# Designing a nanobody against a Microbacteriaceae nucleotidyltransferase domain

This site asks a binder to cover a strongly acidic surface without paying too much for removing its water. Aspartates and glutamates line its helices and loops, interrupted by arginines and small hydrophobic patches. Any charge that ends up buried is likely to need a well-placed partner.

The target is a nucleotidyltransferase domain-containing protein from Microbacteriaceae.

Target sequence: MQLQHPFRTITPTIDGDVLRVLARSDSWFTVARIRSLAGSGSPEGIRRVLRRLAEQGVVDTQSAGKAVLHKLNRDHLAAPAILELARLDRELHDRIRASLAAFRVAPLFAVLFGSGARLSMRLDSDLDLLLVRDRPASDEWSDDVSELARRIHRWTGNDPRIIEYGRDDIRGAAAEEPLLESIADEGIVLTGSAARFRKEVAGT

Starting nanobody: QVQLVESGGGLVQAGGSLRLSCAASGFSIRYIQMYWYRQAPGKEREWVAAIGPLGRSREYADSVKGRFTISRDNAKNTVYLQMNSLKPEDTAVYYCYVYYYRSYWGQGTQVTVSA

Predicted starting complex, target first:
Amino acid sequence: MQLQHPFRTITPTIDGDVLRVLARSDSWFTVARIRSLAGSGSPEGIRRVLRRLAEQGVVDTQSAGKAVLHKLNRDHLAAPAILELARLDRELHDRIRASLAAFRVAPLFAVLFGSGARLSMRLDSDLDLLLVRDRPASDEWSDDVSELARRIHRWTGNDPRIIEYGRDDIRGAAAEEPLLESIADEGIVLTGSAARFRKEVAGT
Amino acid sequence: QVQLVESGGGLVQAGGSLRLSCAASGFSIRYIQMYWYRQAPGKEREWVAAIGPLGRSREYADSVKGRFTISRDNAKNTVYLQMNSLKPEDTAVYYCYVYYYRSYWGQGTQVTVSA
């Protein structure tokens, strides 16, 4: 799956990209704003989608001066399902957090990185996760990592890439490890403090 | 094809030393944590040592701490376990282990420490 295109999991049409934009904020949008946030579709294509959705009551339309504004009708019977599909990236984060909380030895930090964190995934993209230990390795740790990997694959259809560092390996490592500098800049911290993780990698 | 090949096992007297090697192929060990495990006859596999990608984080089981040293040479794609002051209870098959998209184990190398 592609986390930035959650509706493409079930449909290839731009309807899903439009619905994602409308679902992420309880706000009124112009066609131009929807196109900018969706990153695809012609203005005419997007207007056609919005017309179809308005005909079924899924989208509300309002005039505000010269602008025509569109908003998801959150009272529609379909709205809860649309909102859930629009937030599959958050659902993934929550499931990973829950699995990490069930680790017999918790990591000091867990950081989602790469295209999954940048929201630039292809269908064949890995799901990249950094785990940092403050405690010694163990059979329990290795088994819990393997189980998390199995779950991520089942949840997403993507290959999990879990890299493991000890705390001493991350301390000040940005100076010699471009990968860790990149993770510190753009990673989504799922376990531990983001500020503390960045401070440790920088060596401050 | 990902592969781990251990070598350097053998028979040694108590108090002696051995150096194990783990040669990795099919992937680079750069950016990857590497592990040593062992399994004695009739016992469950147990963790022995781990080394972080930069070689700064080196971790040991309490039973080997102070006697064993893990190291890595990323240019040779190889991990080492220097075993000093060996005891009969260190007798086991020693395995190299990595998580790289999934778990991979080497075939193991036998270490036998005689009294």

Structures and outcomes are all computed rather than measured, with each change in binding inferred from how a structure prediction model rates the interface. Residues are numbered sequentially along each chain, without an antibody numbering scheme. Every substitution is in the binder, and each variant is built from and compared with the best design so far.

## P53D, Y99H and S103K

In the binder's CDR2, P53 lies against target Y165 and D169. In CDR3, Y99 touches target V145, A149 and I162 and hydrogen bonds to the backbone of P160, while S103 hydrogen bonds to target S146.

Together, these substitutions are predicted to diminish binding sharply, so the starting design stays. The model cannot place the variant reliably. An aspartate beside target D169 may be repelled, and histidine may suit the hydrophobic patch poorly, but no single cause can be isolated.

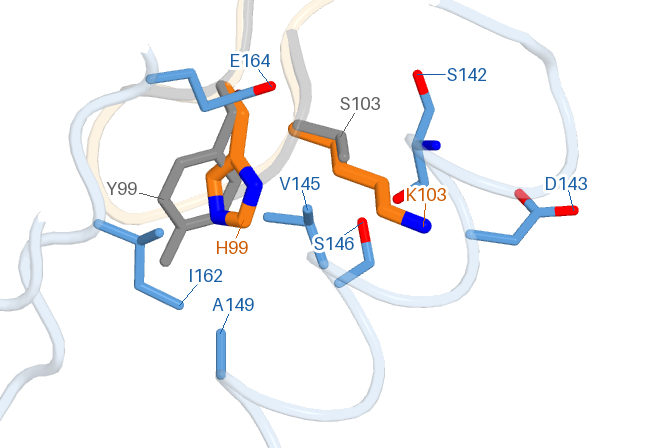
Y99H and S103K near target V145, S146 and I162, overlaid on the earlier pose, with old side chains gray, new ones orange and target residues blue. In every panel, a dashed line is a polar contact in that particular model; only those that persist from model to model count as bonds in the text.

## Q33A and Y99L

The binder's Q33, in CDR1, rests against target E164. Y99 covers the patch formed by target V145, A149 and I162.

Predicted binding is improved, and both substitutions are carried forward. A33 still touches E164. L99 contacts V145, S146 and I162, giving up the tyrosine's backbone hydrogen bond. Leucine may fit this largely nonpolar surface more comfortably, though this variant alone cannot divide the credit.

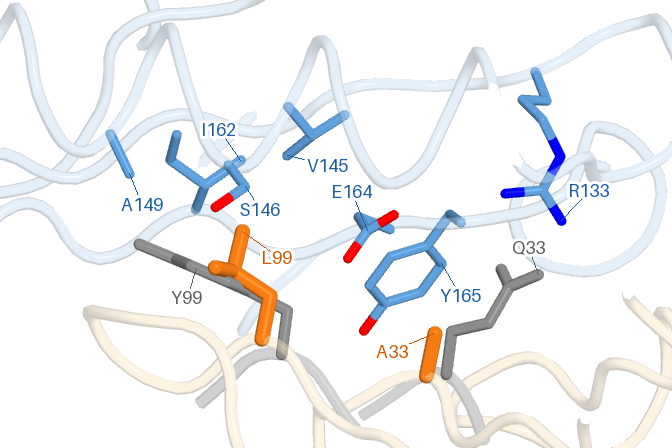
Y99L and Q33A with target V145, S146, I162 and E164.

## G52N

The binder's G52, in CDR2, only grazes target D169.

With asparagine here, the nanobody is predicted to bind far more weakly, and glycine is retained. No dependable pose emerges. The loop probably has little room for a side chain, or needs a backbone shape that glycine adopts more easily.

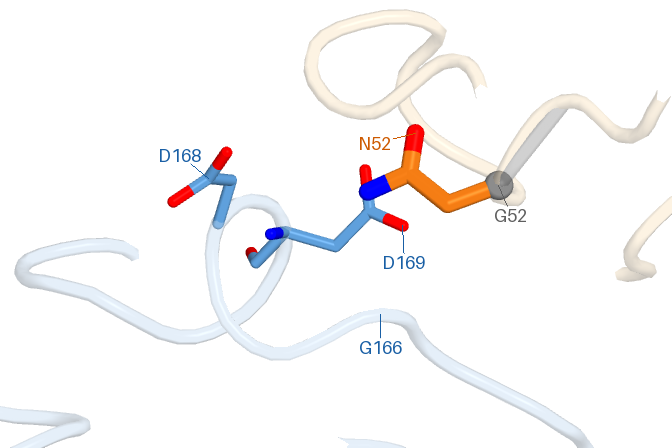
G52N beside target G166, D168 and D169, overlaid on the earlier pose.

## Y31N

In CDR1, the binder's Y31 hydrogen bonds to target E177 and leans on both E177 and L179.

The predicted effect is positive, making this the best design so far. N31 keeps the hydrogen bond but loses the packing, while binder S57 gains contact with target D169. The aromatic ring appears dispensable, although the contacts do not clearly explain the gain.

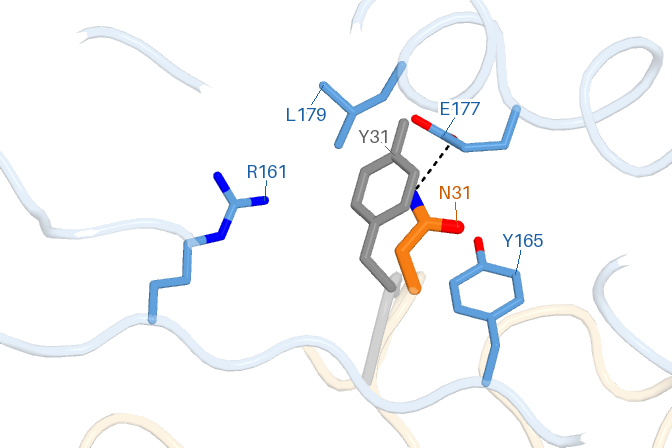
Y31N with target R161, E177 and L179.

## N31R, I32T and E59D

The binder's N31 hydrogen bonds to target E177, and its neighbour I32 has no consistent target contact. In CDR2, E59 forms a salt bridge with target R133, touches P136 and hydrogen bonds to the backbone of A137.

This combination is predicted to boost binding, and all three substitutions are kept. R31 forms a salt bridge with E177 and reaches L179, though it also approaches the target's positive R161. T32 stays out of contact. The shorter D59 preserves the glutamate's interactions and adds packing against A137. Better charge pairing at 31 and a closer fit at 59 are both plausible contributors.

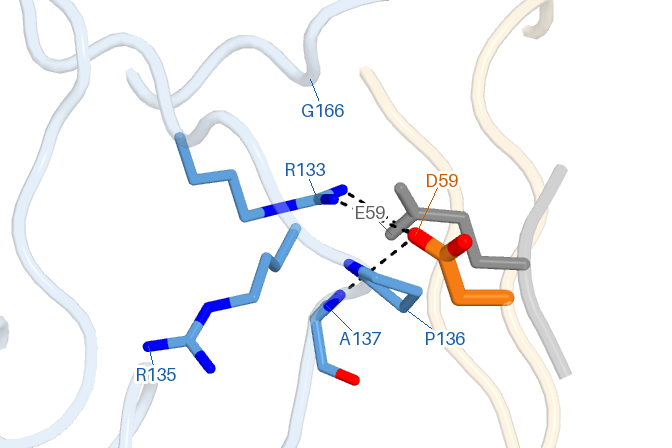
E59D with target R133, P136 and A137.

## R31L, D59E and L99F

The binder's R31 pairs with target E177 and touches L179, while D59 pairs with target R133. L99 now sits against the target helix at V145, S146 and A149.

Predicted binding is essentially unchanged, and none of these is adopted. L31 keeps only the L179 contact, E59 still pairs with R133, and F99 adds contact with I162. Gains and losses may cancel, but the salt bridge from position 31 does not appear essential in this combination.

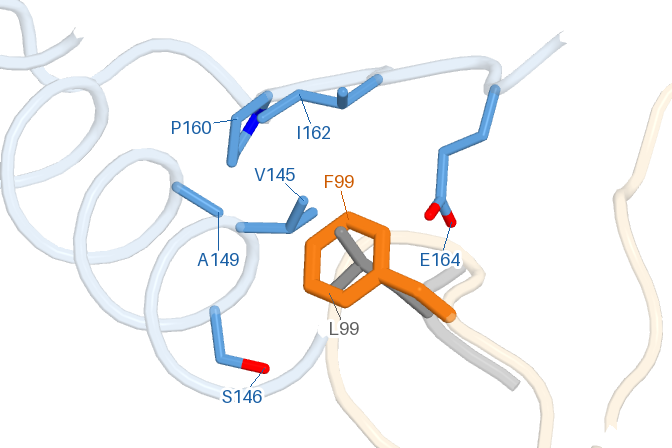
L99F with target V145, S146, A149 and I162.

## S57D

In CDR2, the binder's S57 hydrogen bonds to the backbone of target D168 and D169, and is further tied to D169 through its own backbone and the aspartate's side chain.

The predicted effect is neutral, so serine stays. D57 hydrogen bonds to the backbone of G166, D168 and D169. A carboxylate suits the exposed amides at the start of a helix, and that benefit may offset repulsion from the two target aspartates.

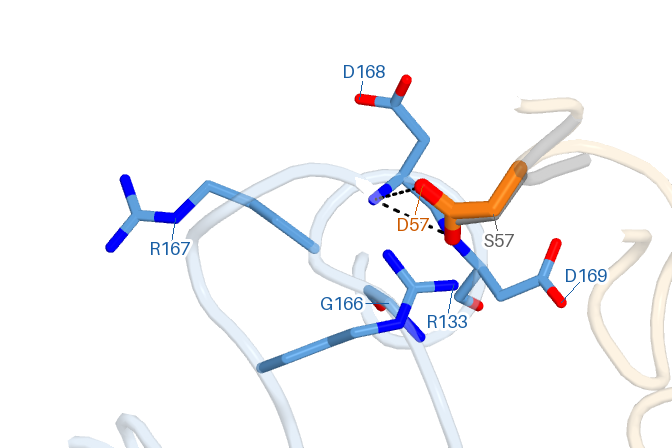
S57D with target G166, D168 and D169.

## L54F

The binder's L54, in CDR2, nestles against target Y165, A173 and E176.

This variant is predicted to bind much worse and is set aside. F54 touches Y165, D169, A173 and E177, but binder S57 loses hydrogen bonds to D169 and binder P53 loses contact with target E164. The larger ring probably shifts the loop away from its polar partners.

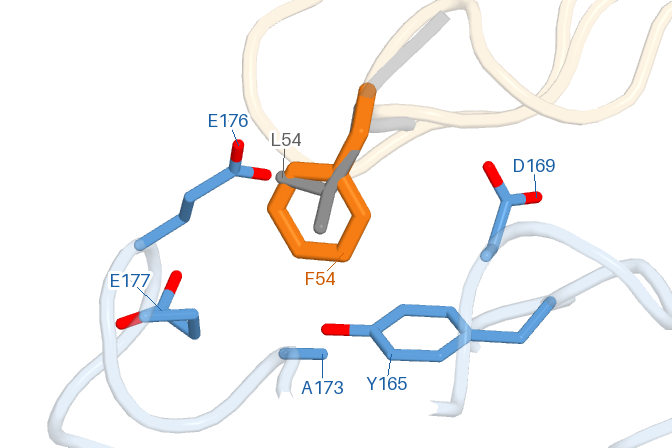
L54F among target Y165, D169, A173, E176 and E177.

## A33Q

The binder's A33 touches target E164, and this substitution restores the starting glutamine.

Predicted binding stays about the same, and alanine remains. Q33 touches E164 and adds a hydrogen bond to target R133, while binder S57 loses one to D169. The tolerance here suggests that Y99L drove the earlier paired gain, although other positions have changed since.

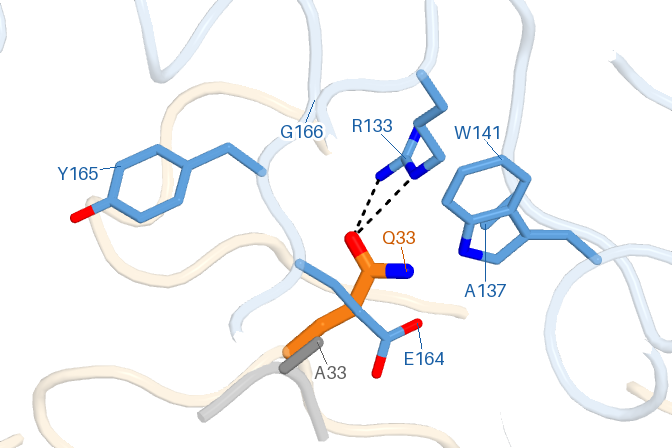
A33Q with target R133 and E164.

## G55A and L99V

In CDR2, the binder's G55 makes only glancing contact with target D169. L99 spans target V145, S146 and A149.

Predicted binding is reduced, so neither substitution is kept. A55 has no lasting target contact, and V99 no longer reaches A149. Binder R56 and S57 also lose hydrogen bonds to D169. Alanine may distort the CDR2 turn, valine may be too short for its patch, or both.

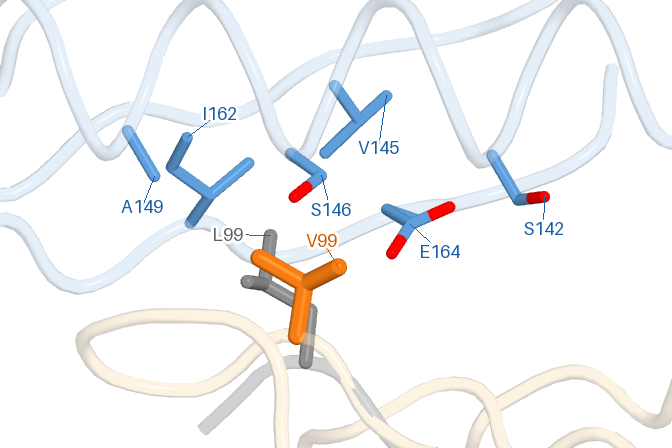
L99V with target V145, S146 and A149.

## L54Q and L99I

Both binder leucines make packing contacts, L54 with target Y165, A173 and E176, and L99 with target V145, S146 and A149.

The pair is predicted to diminish binding greatly, and the leucines stay. The binder's placement becomes uncertain. Glutamine brings a polar group to a partly hydrophobic site, and isoleucine branches closer to the backbone than leucine does, so either could spoil the fit.

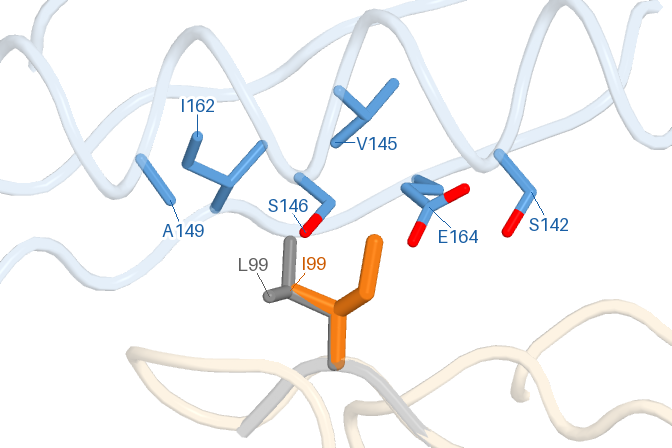
L99I near target V145, S146 and A149, overlaid on the earlier pose.

## Y101R

In CDR3, the binder's Y101 hydrogen bonds to target D126 and lies across D126, D159, P160 and R161.

The variant is predicted to bind about as well, and tyrosine is retained. R101 forms salt bridges with D126 and D159 but loses the P160 contact. Lost packing and the cost of shedding water may absorb what the charge pairs provide.

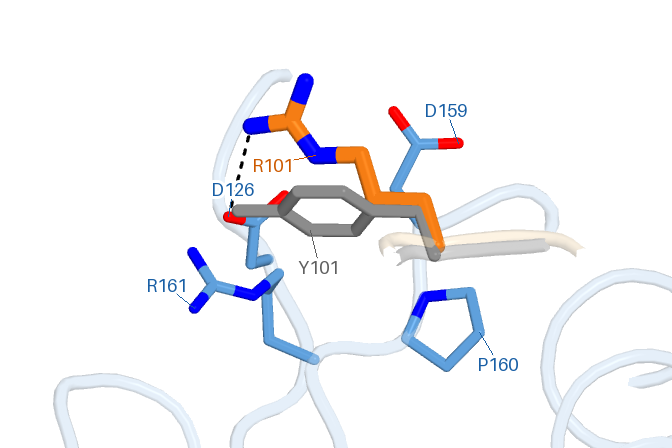
Y101R with target D126, D159, P160 and R161.

## R31K, G55K and R56H

The binder's R31 pairs with target E177, and G55 skims target D169. In CDR2, R56 lies along target D168 and D169, hydrogen bonds with D169 and the backbone of R171, and forms a salt bridge with E176.

The predicted effect is strongly negative, and the best design so far stands. No credible pose is found. Histidine lacks arginine's reach and dependable charge, and lysine at 55 may disrupt the turn. These seem likelier causes than the conservative R31K, but none is tested alone.

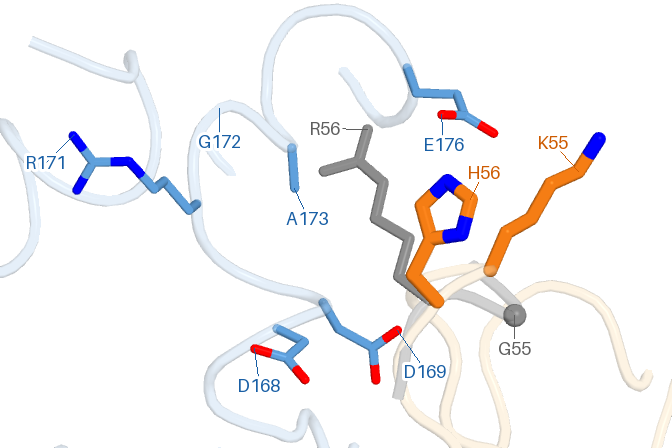
R56H and G55K near target D168, D169, R171 and E176, overlaid on the earlier pose.

## S57Y

The binder's S57 sits within the hydrogen bond network at target D168 and D169.

Predicted binding is severely reduced with tyrosine, which is not kept. The model settles on no reliable arrangement. The ring is probably too large for this close approach, and its hydroxyl too distant to replace serine's.

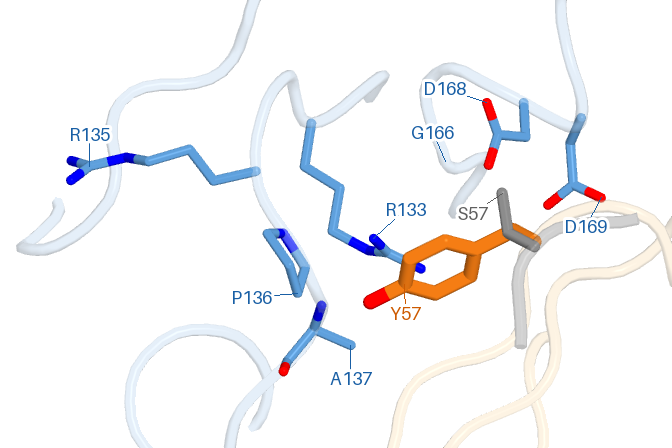
S57Y near target G166, D168 and D169, overlaid on the earlier pose.

## Y101F

The binder's Y101 packs against target D126, D159, P160 and R161 and hydrogen bonds to D126.

Removing its hydroxyl leaves predicted binding about unchanged, so tyrosine stays. F101 keeps the same packing partners without the hydrogen bond, suggesting that this bond contributes little.

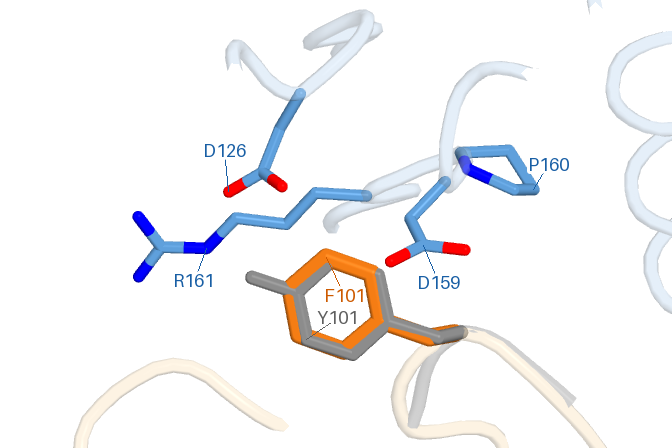
Y101F with target D126, D159, P160 and R161.

## G52T, D59N and S103G

The binder's G52 just brushes target D169, D59 forms a salt bridge with target R133, and S103 hydrogen bonds to target S146.

This variant is predicted to bind much more weakly and is dropped. T52 gains contact with target Y165 and a hydrogen bond to D169, but binder S57 loses hydrogen bonds to that same aspartate. N59 trades the salt bridge for a hydrogen bond, and G103 loses touch with the target. Crowding at 52 would agree with G52N, though the other losses may also matter.

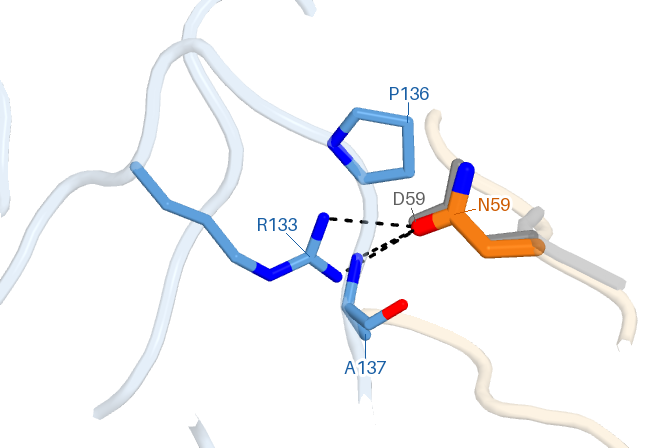
D59N with target R133, P136 and A137.

## S57N

The binder's S57 hydrogen bonds to the backbone of target D168 and D169, and to the D169 side chain.

Asparagine is predicted to diminish binding steeply, so serine is kept. The resulting pose is too uncertain to interpret. Size alone cannot explain this, since aspartate is tolerated. The target's backbone amides may favor a hydroxyl or carboxylate over asparagine's amide.

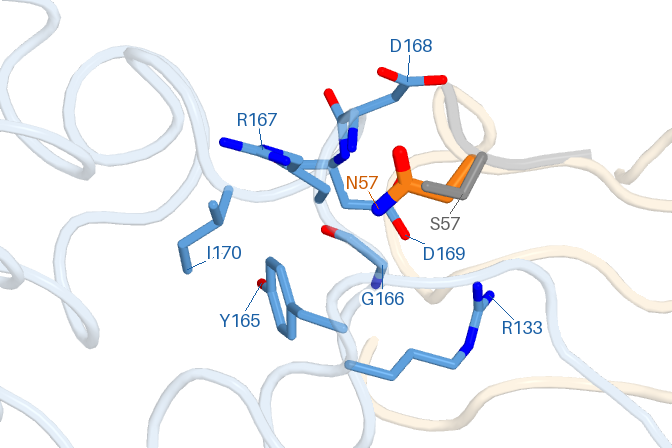
S57N near target G166, D168 and D169, overlaid on the earlier pose.

## The resulting design

The overall best design carries Y31R, I32T, Q33A, E59D and Y99L. It is predicted to bind far better than the starting nanobody, with a confidently modelled interface.

Its sequence is: QVQLVESGGGLVQAGGSLRLSCAASGFSIRRTAMYWYRQAPGKEREWVAAIGPLGRSRDYADSVKGRFTISRDNAKNTVYLQMNSLKPEDTAVYYCYVLYYRSYWGQGTQVTVSA

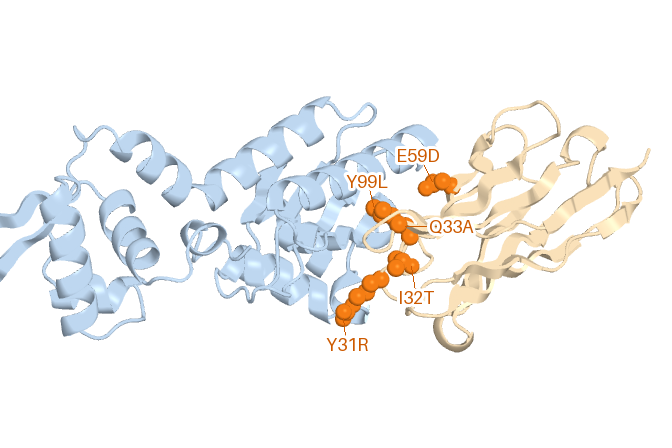
The final complex, with the target pale blue, the binder pale orange and side chains that differ from the start as orange spheres.

## What this target wants from a binder

The predictions favor a precisely shaped CDR2 against the target from Y165 to E176. Binder position 52 favors glycine, 54 favors leucine over a larger ring, and 57 accepts serine or aspartate. P53, G55 and R56 are also worth preserving, though they are only changed in combination with other substitutions.

On the target's V145 and A149 patch, the predictions favor leucine at binder position 99. Phenylalanine is tolerated in one combination, while histidine, valine and isoleucine appear only in variants predicted to bind worse. An acidic residue at binder 59 pairs with target R133. Binder R30 and R31 pair with target E177, although 31 appears adaptable, as do 33 and 101. Binder Y35, Y37 and W47 support the modelled interface around target A137 to S142 and E164, but remain untested.

Above all, the predictions argue against crowding CDR2 or placing tyrosine or asparagine at binder position 57. Extra contacts and salt bridges do not reliably improve predicted binding, and variants that gain contacts while loosening the hydrogen bonds to target D169 often fare worse.